A minibinder against phosphoglycolate phosphatase

The target was phosphoglycolate phosphatase from Eubacteriaceae, an enzyme that removes the phosphate from 2-phosphoglycolate. The site combined a helical surface with a neighboring loop and presented a mixture of aromatic and charged side chains.

Target sequence: MAIELVIFDLDGTLIASLEGIQYSMNKILNEHSLPLHSLEEYRLFVGKGLKNLVFESLPENKRSDEDIDYFYKIMMETYDANYDKYMRLYDGVAELLDYLVDNDYKIAVNTNKNHYITQKIAKAYLNDWPFTTIIGSDFGFEKKPDPAAAIHIARQAGVDLKRCLYVGDTGVDIQTAQNAGMTPVSVTWGFRKKQELEPFNPPYWIDKPSELINVIKSLDH

Starting minibinder, 94 residues: HLSLEEMIDEFAEALEELKELIEELEDDLTESEVRKFKIYLDEHQMLLDQFREAYEEGKSNPEEDAEIIESFIEAIDIIMERIREQAEENRKKQ

Structure prediction before any mutation:
Amino acid sequence: MAIELVIFDLDGTLIASLEGIQYSMNKILNEHSLPLHSLEEYRLFVGKGLKNLVFESLPENKRSDEDIDYFYKIMMETYDANYDKYMRLYDGVAELLDYLVDNDYKIAVNTNKNHYITQKIAKAYLNDWPFTTIIGSDFGFEKKPDPAAAIHIARQAGVDLKRCLYVGDTGVDIQTAQNAGMTPVSVTWGFRKKQELEPFNPPYWIDKPSELINVIKSLDH
Amino acid sequence: HLSLEEMIDEFAEALEELKELIEELEDDLTESEVRKFKIYLDEHQMLLDQFREAYEEGKSNPEEDAEIIESFIEAIDIIMERIREQAEENRKKQ
Repeated sequence: MAIELVIFDLDGTLIASLEGIQYSMNKILNEHSLPLHSLEEYRLFVGKGLKNLVFESLPENKRSDEDIDYFYKIMMETYDANYDKYMRLYDGVAELLDYLVDNDYKIAVNTNKNHYITQKIAKAYLNDWPFTTIIGSDFGFEKKPDPAAAIHIARQAGVDLKRCLYVGDTGVDIQTAQNAGMTPVSVTWGFRKKQELEPFNPPYWIDKPSELINVIKSLDH
Repeated sequence: HLSLEEMIDEFAEALEELKELIEELEDDLTESEVRKFKIYLDEHQMLLDQFREAYEEGKSNPEEDAEIIESFIEAIDIIMERIREQAEENRKKQ
């Protein structure tokens, strides 16, 4: 079945955002004389939403509901002010997007990231490519793994669900693709290690963006 | 083409239209559905207020903010269409 549309997750798939998250949260922790964390520790903390990341980052004696709400508010403000610091496309992503556009594939984004900040990131980092649709979590659809946003993206593109690839770095992305009737492709360079994704039985793995081209070509036959 | 101020006004108008649609079709929606759509309305009203405050304080990025607001106006149109479809589906079950 020839592929016509590639839907991407944002953080951990297109955008290396972990260093920016570390910068913002460690800034807050340092200002409050609390223990800092390594990049690898933040990698383990991400994936369940920013409020959960704040909870995981705080020591046990700072985890009351009031503490979490306080630090979450500060983190939202700090991250909004600094989100583009250390943020970049993953190596090879720009070249992959160039290839997809040059070969008439449609491209889109479906993320559980807040829609407002997703649009700012897209303007800053994704503006060179004609994405058909870029949707964040508060756009109007239920969050992933609910497939409604992914199905809407395919409908807007005029593409059958079976002709869509769904590329992401978490189990939520695999479930979204499965729930939508799309083919999941799991990347290994994002927020989750391969072992964390294996229980979801993803049909395709790629270790770098260029390998997606091989997956696409294998499905044309 | 629309200025940021004009886009903020269009956003406000779109939210008012959404509010009126929810009220018009309330009897054709479940309480859970009405609550969900009203939460969406309230959250985006807060977002509108934030854009307006930033604009009035001279803290906005006009081109960027206008584009973001335009995407939310499109989202509201989609939500309104889904409300009409859900109301019609519920009426057919009656």

All structures and effects on binding were predicted by computation, and none was measured. The starting binder met the target through its second and third helices, which lay against the target helix bearing His115, Tyr116, Gln119, Lys120 and Lys123 and the target loop around Phe139. Each round mutated the current lead, the best design up to that point.

Round 1. Our model estimated that Glu67Ala/Ser71Leu greatly diminished binding. On binder helix 3, Glu67 had formed a salt bridge with target Lys123, and Ser71 a hydrogen bond with target His115. Neither new side chain could supply such polar interactions, which may explain why the variant could not be placed reliably on the target. The starting design remained the current lead.

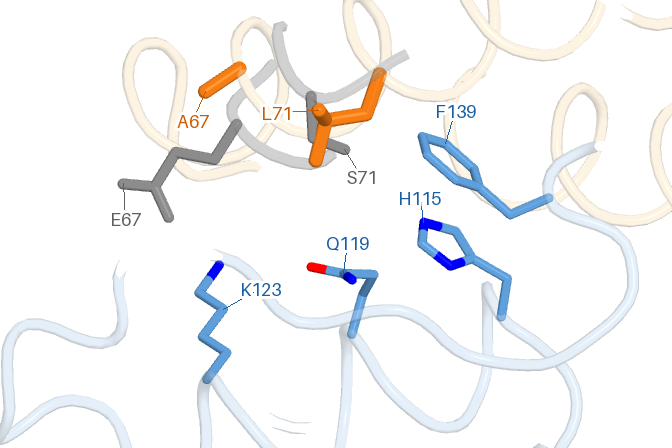
Glu67Ala/Ser71Leu beside target His115, Gln119, Lys123 and Phe139, with old side chains in gray, new ones in orange and target residues in blue. Throughout, dashed lines are the polar contacts of just the one model drawn; the description keeps to bonds found in a majority of the models.

Round 2. In the predictions, Phe51Leu/Ile68Ser appeared to compromise binding severely. Binder Phe51, on helix 2, and Ile68, on helix 3, had both rested against target Tyr116, with Ile68 also reaching target Gln119 and Lys120. No dependable complex emerged, plausibly because shrinking both residues stripped nonpolar cover from the tyrosine ring. The pair was discarded.

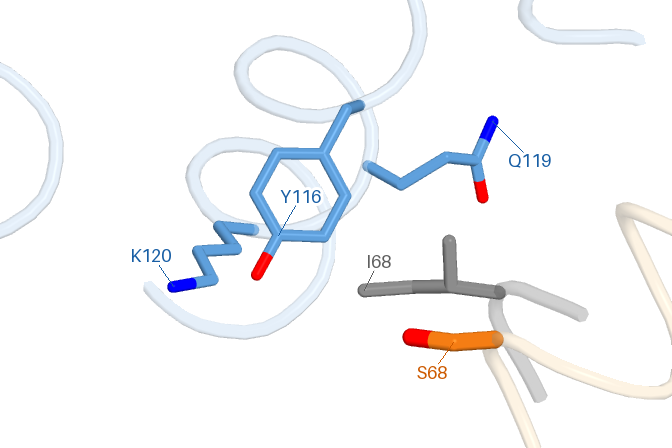
Ile68Ser with target Tyr116, Gln119 and Lys120.

Round 3. Our calculations indicated that Ile68Leu/Ala75Val strongly disfavored complex formation. Both helix 3 mutations were chemically mild: leucine moved a branch point beside target Tyr116, Gln119 and Lys120, and valine added two methyl groups where alanine had touched target Phe139. The binder nevertheless lost any well-defined placement, suggesting a close steric fit at one or both positions. Neither mutation was kept.

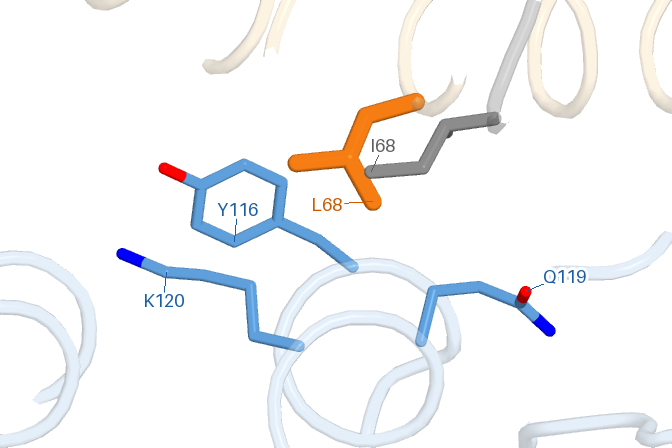
Ile68Leu with target Tyr116, Gln119 and Lys120.

Round 4. Asp65Asn/Ile68Ser in the binder was expected to lower affinity sharply. Asp65, on helix 3, had made no lasting contact with the target, so the loss of Ile68 from target Tyr116, Gln119 and Lys120 was the likelier cause. That remained an inference, since Ile68 had not been mutated alone and the variant gave no trustworthy structure of the complex. The current lead stood.

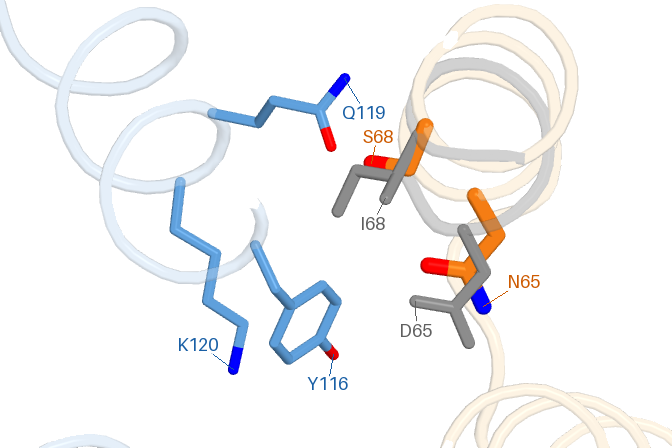
Asp65Asn/Ile68Ser near target Tyr116, Gln119 and Lys120.

Round 5. Binding was modelled for Phe51Tyr/Ala75Lys, which hurt it badly. One mutation added a hydroxyl to the ring that had met target Tyr116, and the other put a long, charged chain where a methyl group had met target Phe139. Crowding or burial of a polar group could have been responsible, but the bound arrangement was too uncertain to tell. The variant was dropped.

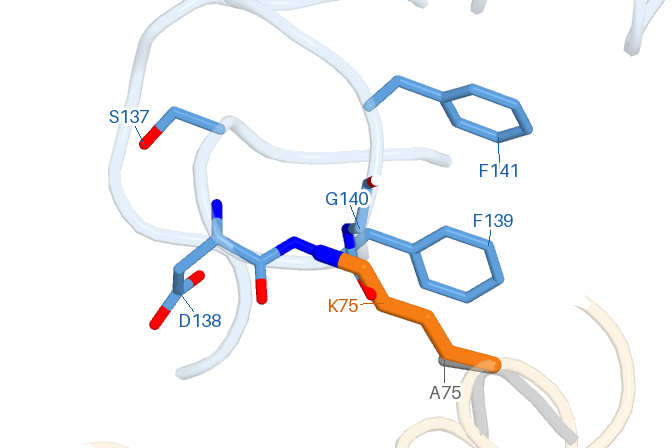
Ala75Lys, with the variant laid onto the earlier design's pose, beside target Ser137, Asp138, Phe139, Gly140 and Phe141.

Round 6. Ser71Met/Arg82Gln appeared to impair predicted binding greatly. Binder Ser71 had hydrogen-bonded to target His115, while Arg82, further along helix 3, had bonded to the backbone of target Gly140 and lain against Phe141. Methionine lacked the hydroxyl, and glutamine the reach and charge of arginine. Either deficit might account for the absence of a convincing complex, and both mutations were set aside.

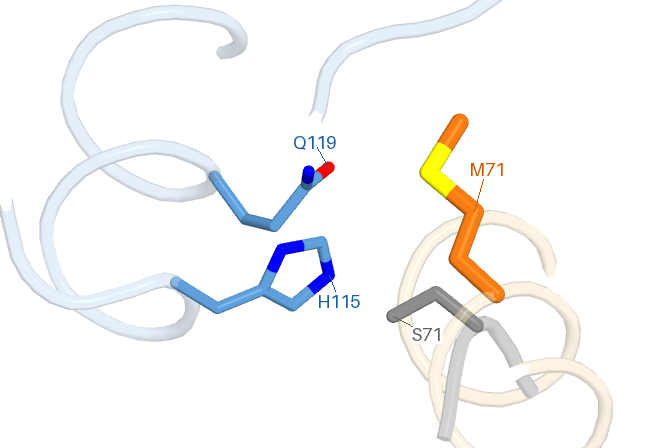
Ser71Met with target His115 and Gln119.

Round 7. Our model estimated that Met46Phe/Gln50Phe boosted binding by a large margin. Neither original helix 2 residue had engaged the target consistently. Phe46 now lay against target Tyr72, Lys73 and Met76, and Phe50 against target Met76, Glu77 and Tyr116, so the rings probably helped by burying more surface around the methionine. Contacts at the target loop also shifted. Binder Lys36 settled against target Glu142, binder Tyr40 exchanged target Phe139 for Phe141 and the backbone of Glu142, and binder His44 lost its hydrogen bond to the backbone of target Asp138. This variant became the current lead.

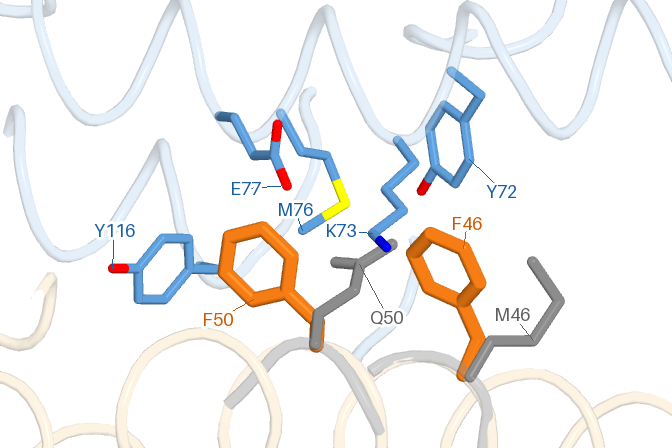
Met46Phe/Gln50Phe, with the old binder laid onto the new pose, beside target Tyr72, Lys73, Met76, Glu77 and Tyr116.

Round 8. By computation, Asp65Tyr/Ala75Ile appeared to compromise binding severely. In the current lead, binder Asp65 hydrogen-bonded to target Tyr116, and Ala75 still touched target Phe139. With both enlarged, no reliable binding mode was found, and the pair was rejected. Valine, lysine and isoleucine at position 75 had now all accompanied large losses, suggesting little room there, although each came with a second mutation.

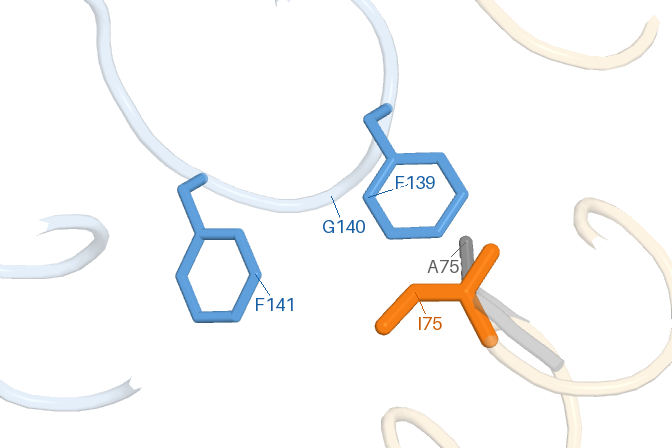
Ala75Ile with target Phe139, Gly140 and Phe141.

Round 9. Our calculations indicated that Phe46Asn disfavored complex formation. The small, polar asparagine maintained none of the ring's contacts with target Tyr72, Lys73 and Met76, and binder Tyr40 and His44 reverted to their original hydrogen bonds with the target loop. This single mutation supported a contribution from Phe46 itself, which was retained.

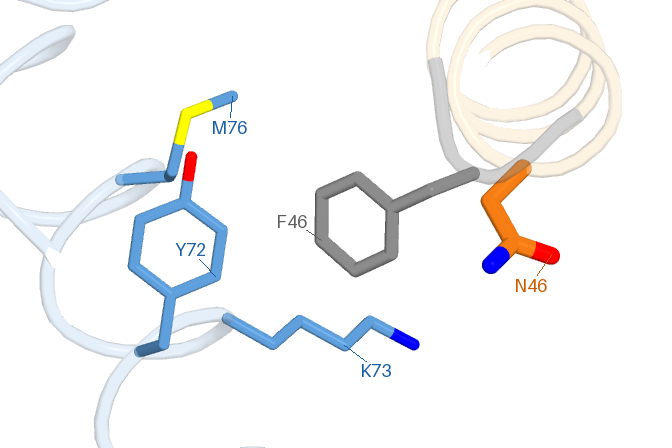
Phe46Asn with target Tyr72, Lys73 and Met76.

Round 10. Glu67Tyr/Phe72Tyr in the binder was expected to leave affinity about the same. Position 67 gave up its salt bridge with target Lys123 and found no steady replacement. Binder Tyr72, on helix 3, preserved the ring contacts with target His115 and Tyr116 and added hydrogen bonds to target Asp138 and the Tyr116 backbone. A gain and a loss may have cancelled, and the current lead was unchanged.

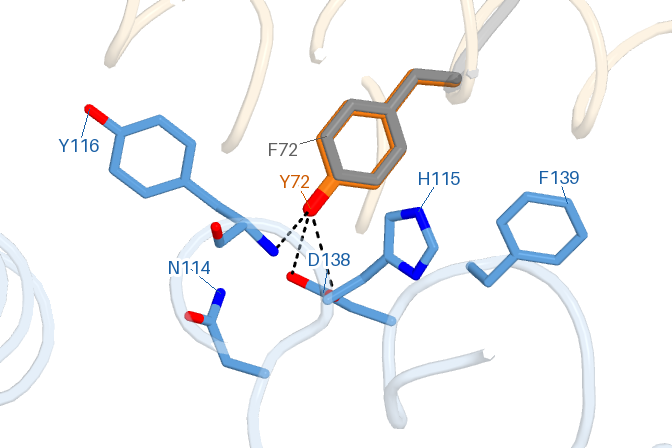
Binder Phe72Tyr with target Asn114, His115, Tyr116, Asp138 and Phe139.

Round 11. Binding was computed for Lys36Asn, which hurt it greatly. On helix 2, Lys36 had lain along target Glu142 and formed a salt bridge with it, whereas the shorter, neutral asparagine made no persistent contact. Binder Tyr40 also lost target Phe141 and the Glu142 backbone, and binder His44 moved from target Phe139 to Asp138. The lysine probably secured this end of the interface, and it stayed.

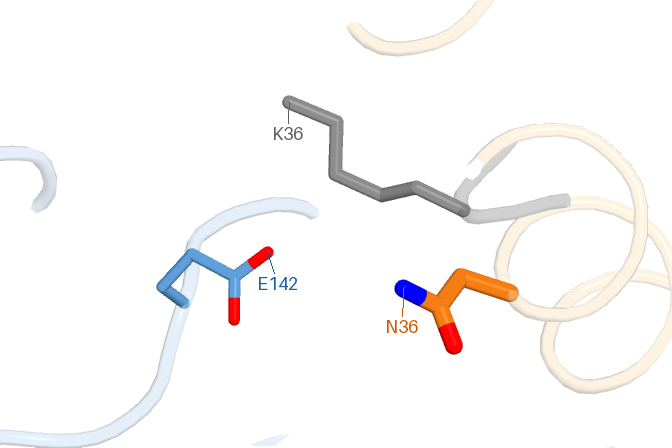
Lys36Asn with target Glu142.

Round 12. Lys38Arg/Ile79Leu appeared to impair modelled binding. Position 38, on helix 2, had no regular partner on the target with either side chain. On helix 3, Ile79 had fitted against target Gly140, which leucine only grazed, and binder Tyr40 and His44 rearranged as in round 11. A poorer fit against the loop was the more plausible cause, and neither mutation was carried forward.

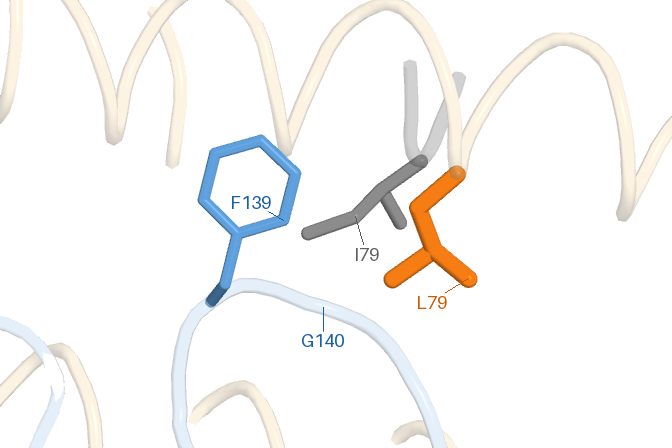
Ile79Leu with target Phe139 and Gly140.

Round 13. Our model estimated that Ala54Lys/Phe72Tyr boosted binding. Where Ala54 on helix 2 had made no stable contact, lysine formed a salt bridge with target Asp80 and a hydrogen bond with target Tyr116, despite approaching the like charge of target Lys120. Binder Tyr72 repeated its hydrogen bonds from round 10, while binder Ile68 lost touch with target Lys120. The added polar contacts presumably outweighed these costs, though neither mutation could be credited alone. Both entered the current lead.

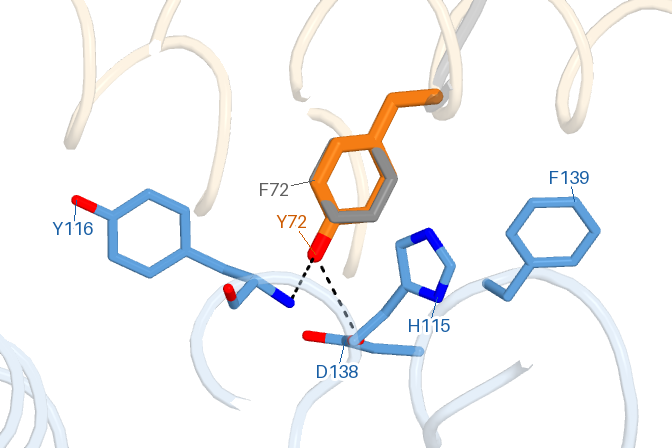
Binder Phe72Tyr with target His115, Tyr116, Asp138 and Phe139.

Round 14. In the predictions, Glu43Lys/Glu67Trp appeared to compromise binding. Binder Glu43, on helix 2, had rested against target Asp138, yet lysine made no steady contact despite its complementary charge. Tryptophan at position 67 lay against target Lys123 but could not reproduce the salt bridge. Either loss may have mattered, and both glutamates were kept.

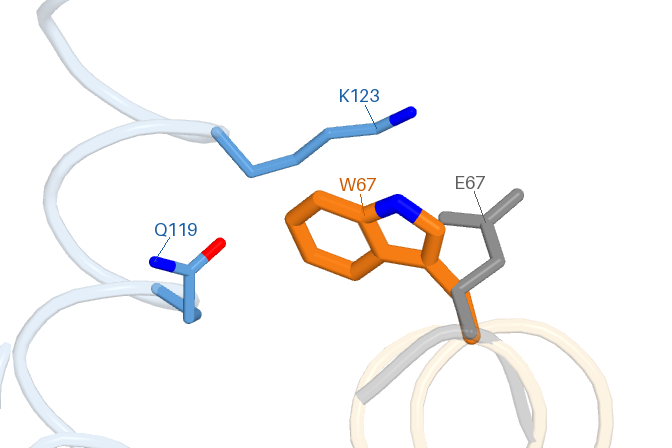
Glu67Trp with target Gln119 and Lys123.

Round 15. Our calculations indicated that Leu47Met favored complex formation. On helix 2, Leu47 had only brushed target Met76, Tyr116 and Asp138. Methionine settled against Met76 and Tyr116, probably because its flexible, unbranched chain reached further. Binder Glu64 also gained a salt bridge with target Lys120, and binder Tyr72 gained packing against target Asp138. The mutation was adopted.

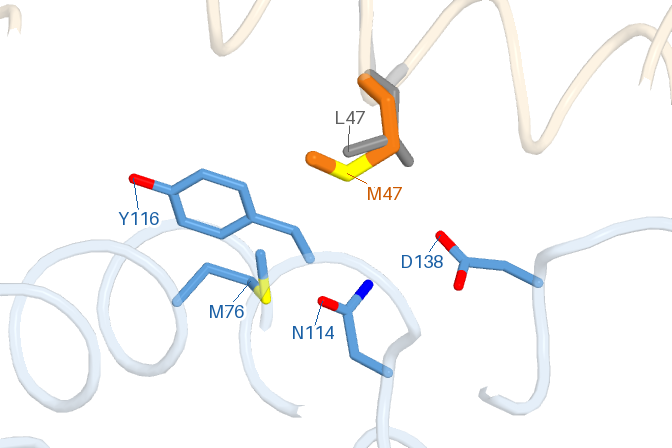
Leu47Met with target Met76, Asn114, Tyr116 and Asp138.

The best design overall came from round 15 and carried Met46Phe/Leu47Met/Gln50Phe/Ala54Lys/Phe72Tyr. It was predicted to bind far better than the starting design, and its interface was modelled with confidence.

Final sequence: HLSLEEMIDEFAEALEELKELIEELEDDLTESEVRKFKIYLDEHQFMLDFFREKYEEGKSNPEEDAEIIESYIEAIDIIMERIREQAEENRKKQ

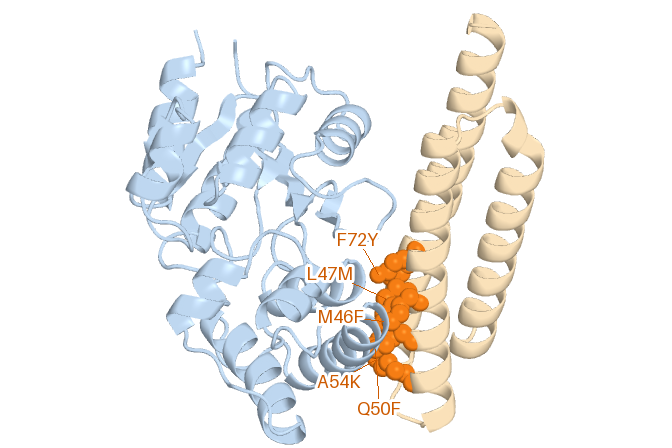
The whole final complex, with the target in pale blue, the binder in pale orange and side chains that differ from the start as orange spheres.

The predictions favored a binder with large nonpolar side chains over target Met76 and Tyr116: Phe46, Met47, Phe50 and Phe51 on helix 2, joined by Ile68 and Tyr72 on helix 3. Around this center they favored complementary charges, with binder Lys36 at target Glu142, Lys54 at target Asp80, Glu64 at target Lys120 and Glu67 at target Lys123. Binder Ser71 supplied a small hydrogen-bonding partner for target His115. At the target loop, binder Tyr40, His44, Tyr72 and Arg82 provided hydrogen bonds, while Ala75, Ile78 and Ile79 provided close packing.

Single mutations supported the choices at binder positions 36, 46 and 47, and argued against a short polar residue at 36 or 46. Paired mutations gave less certain guidance, but the predictions favored leaving Phe51, Ile68, Ser71 and Ile79 alone and avoiding anything larger than alanine at position 75.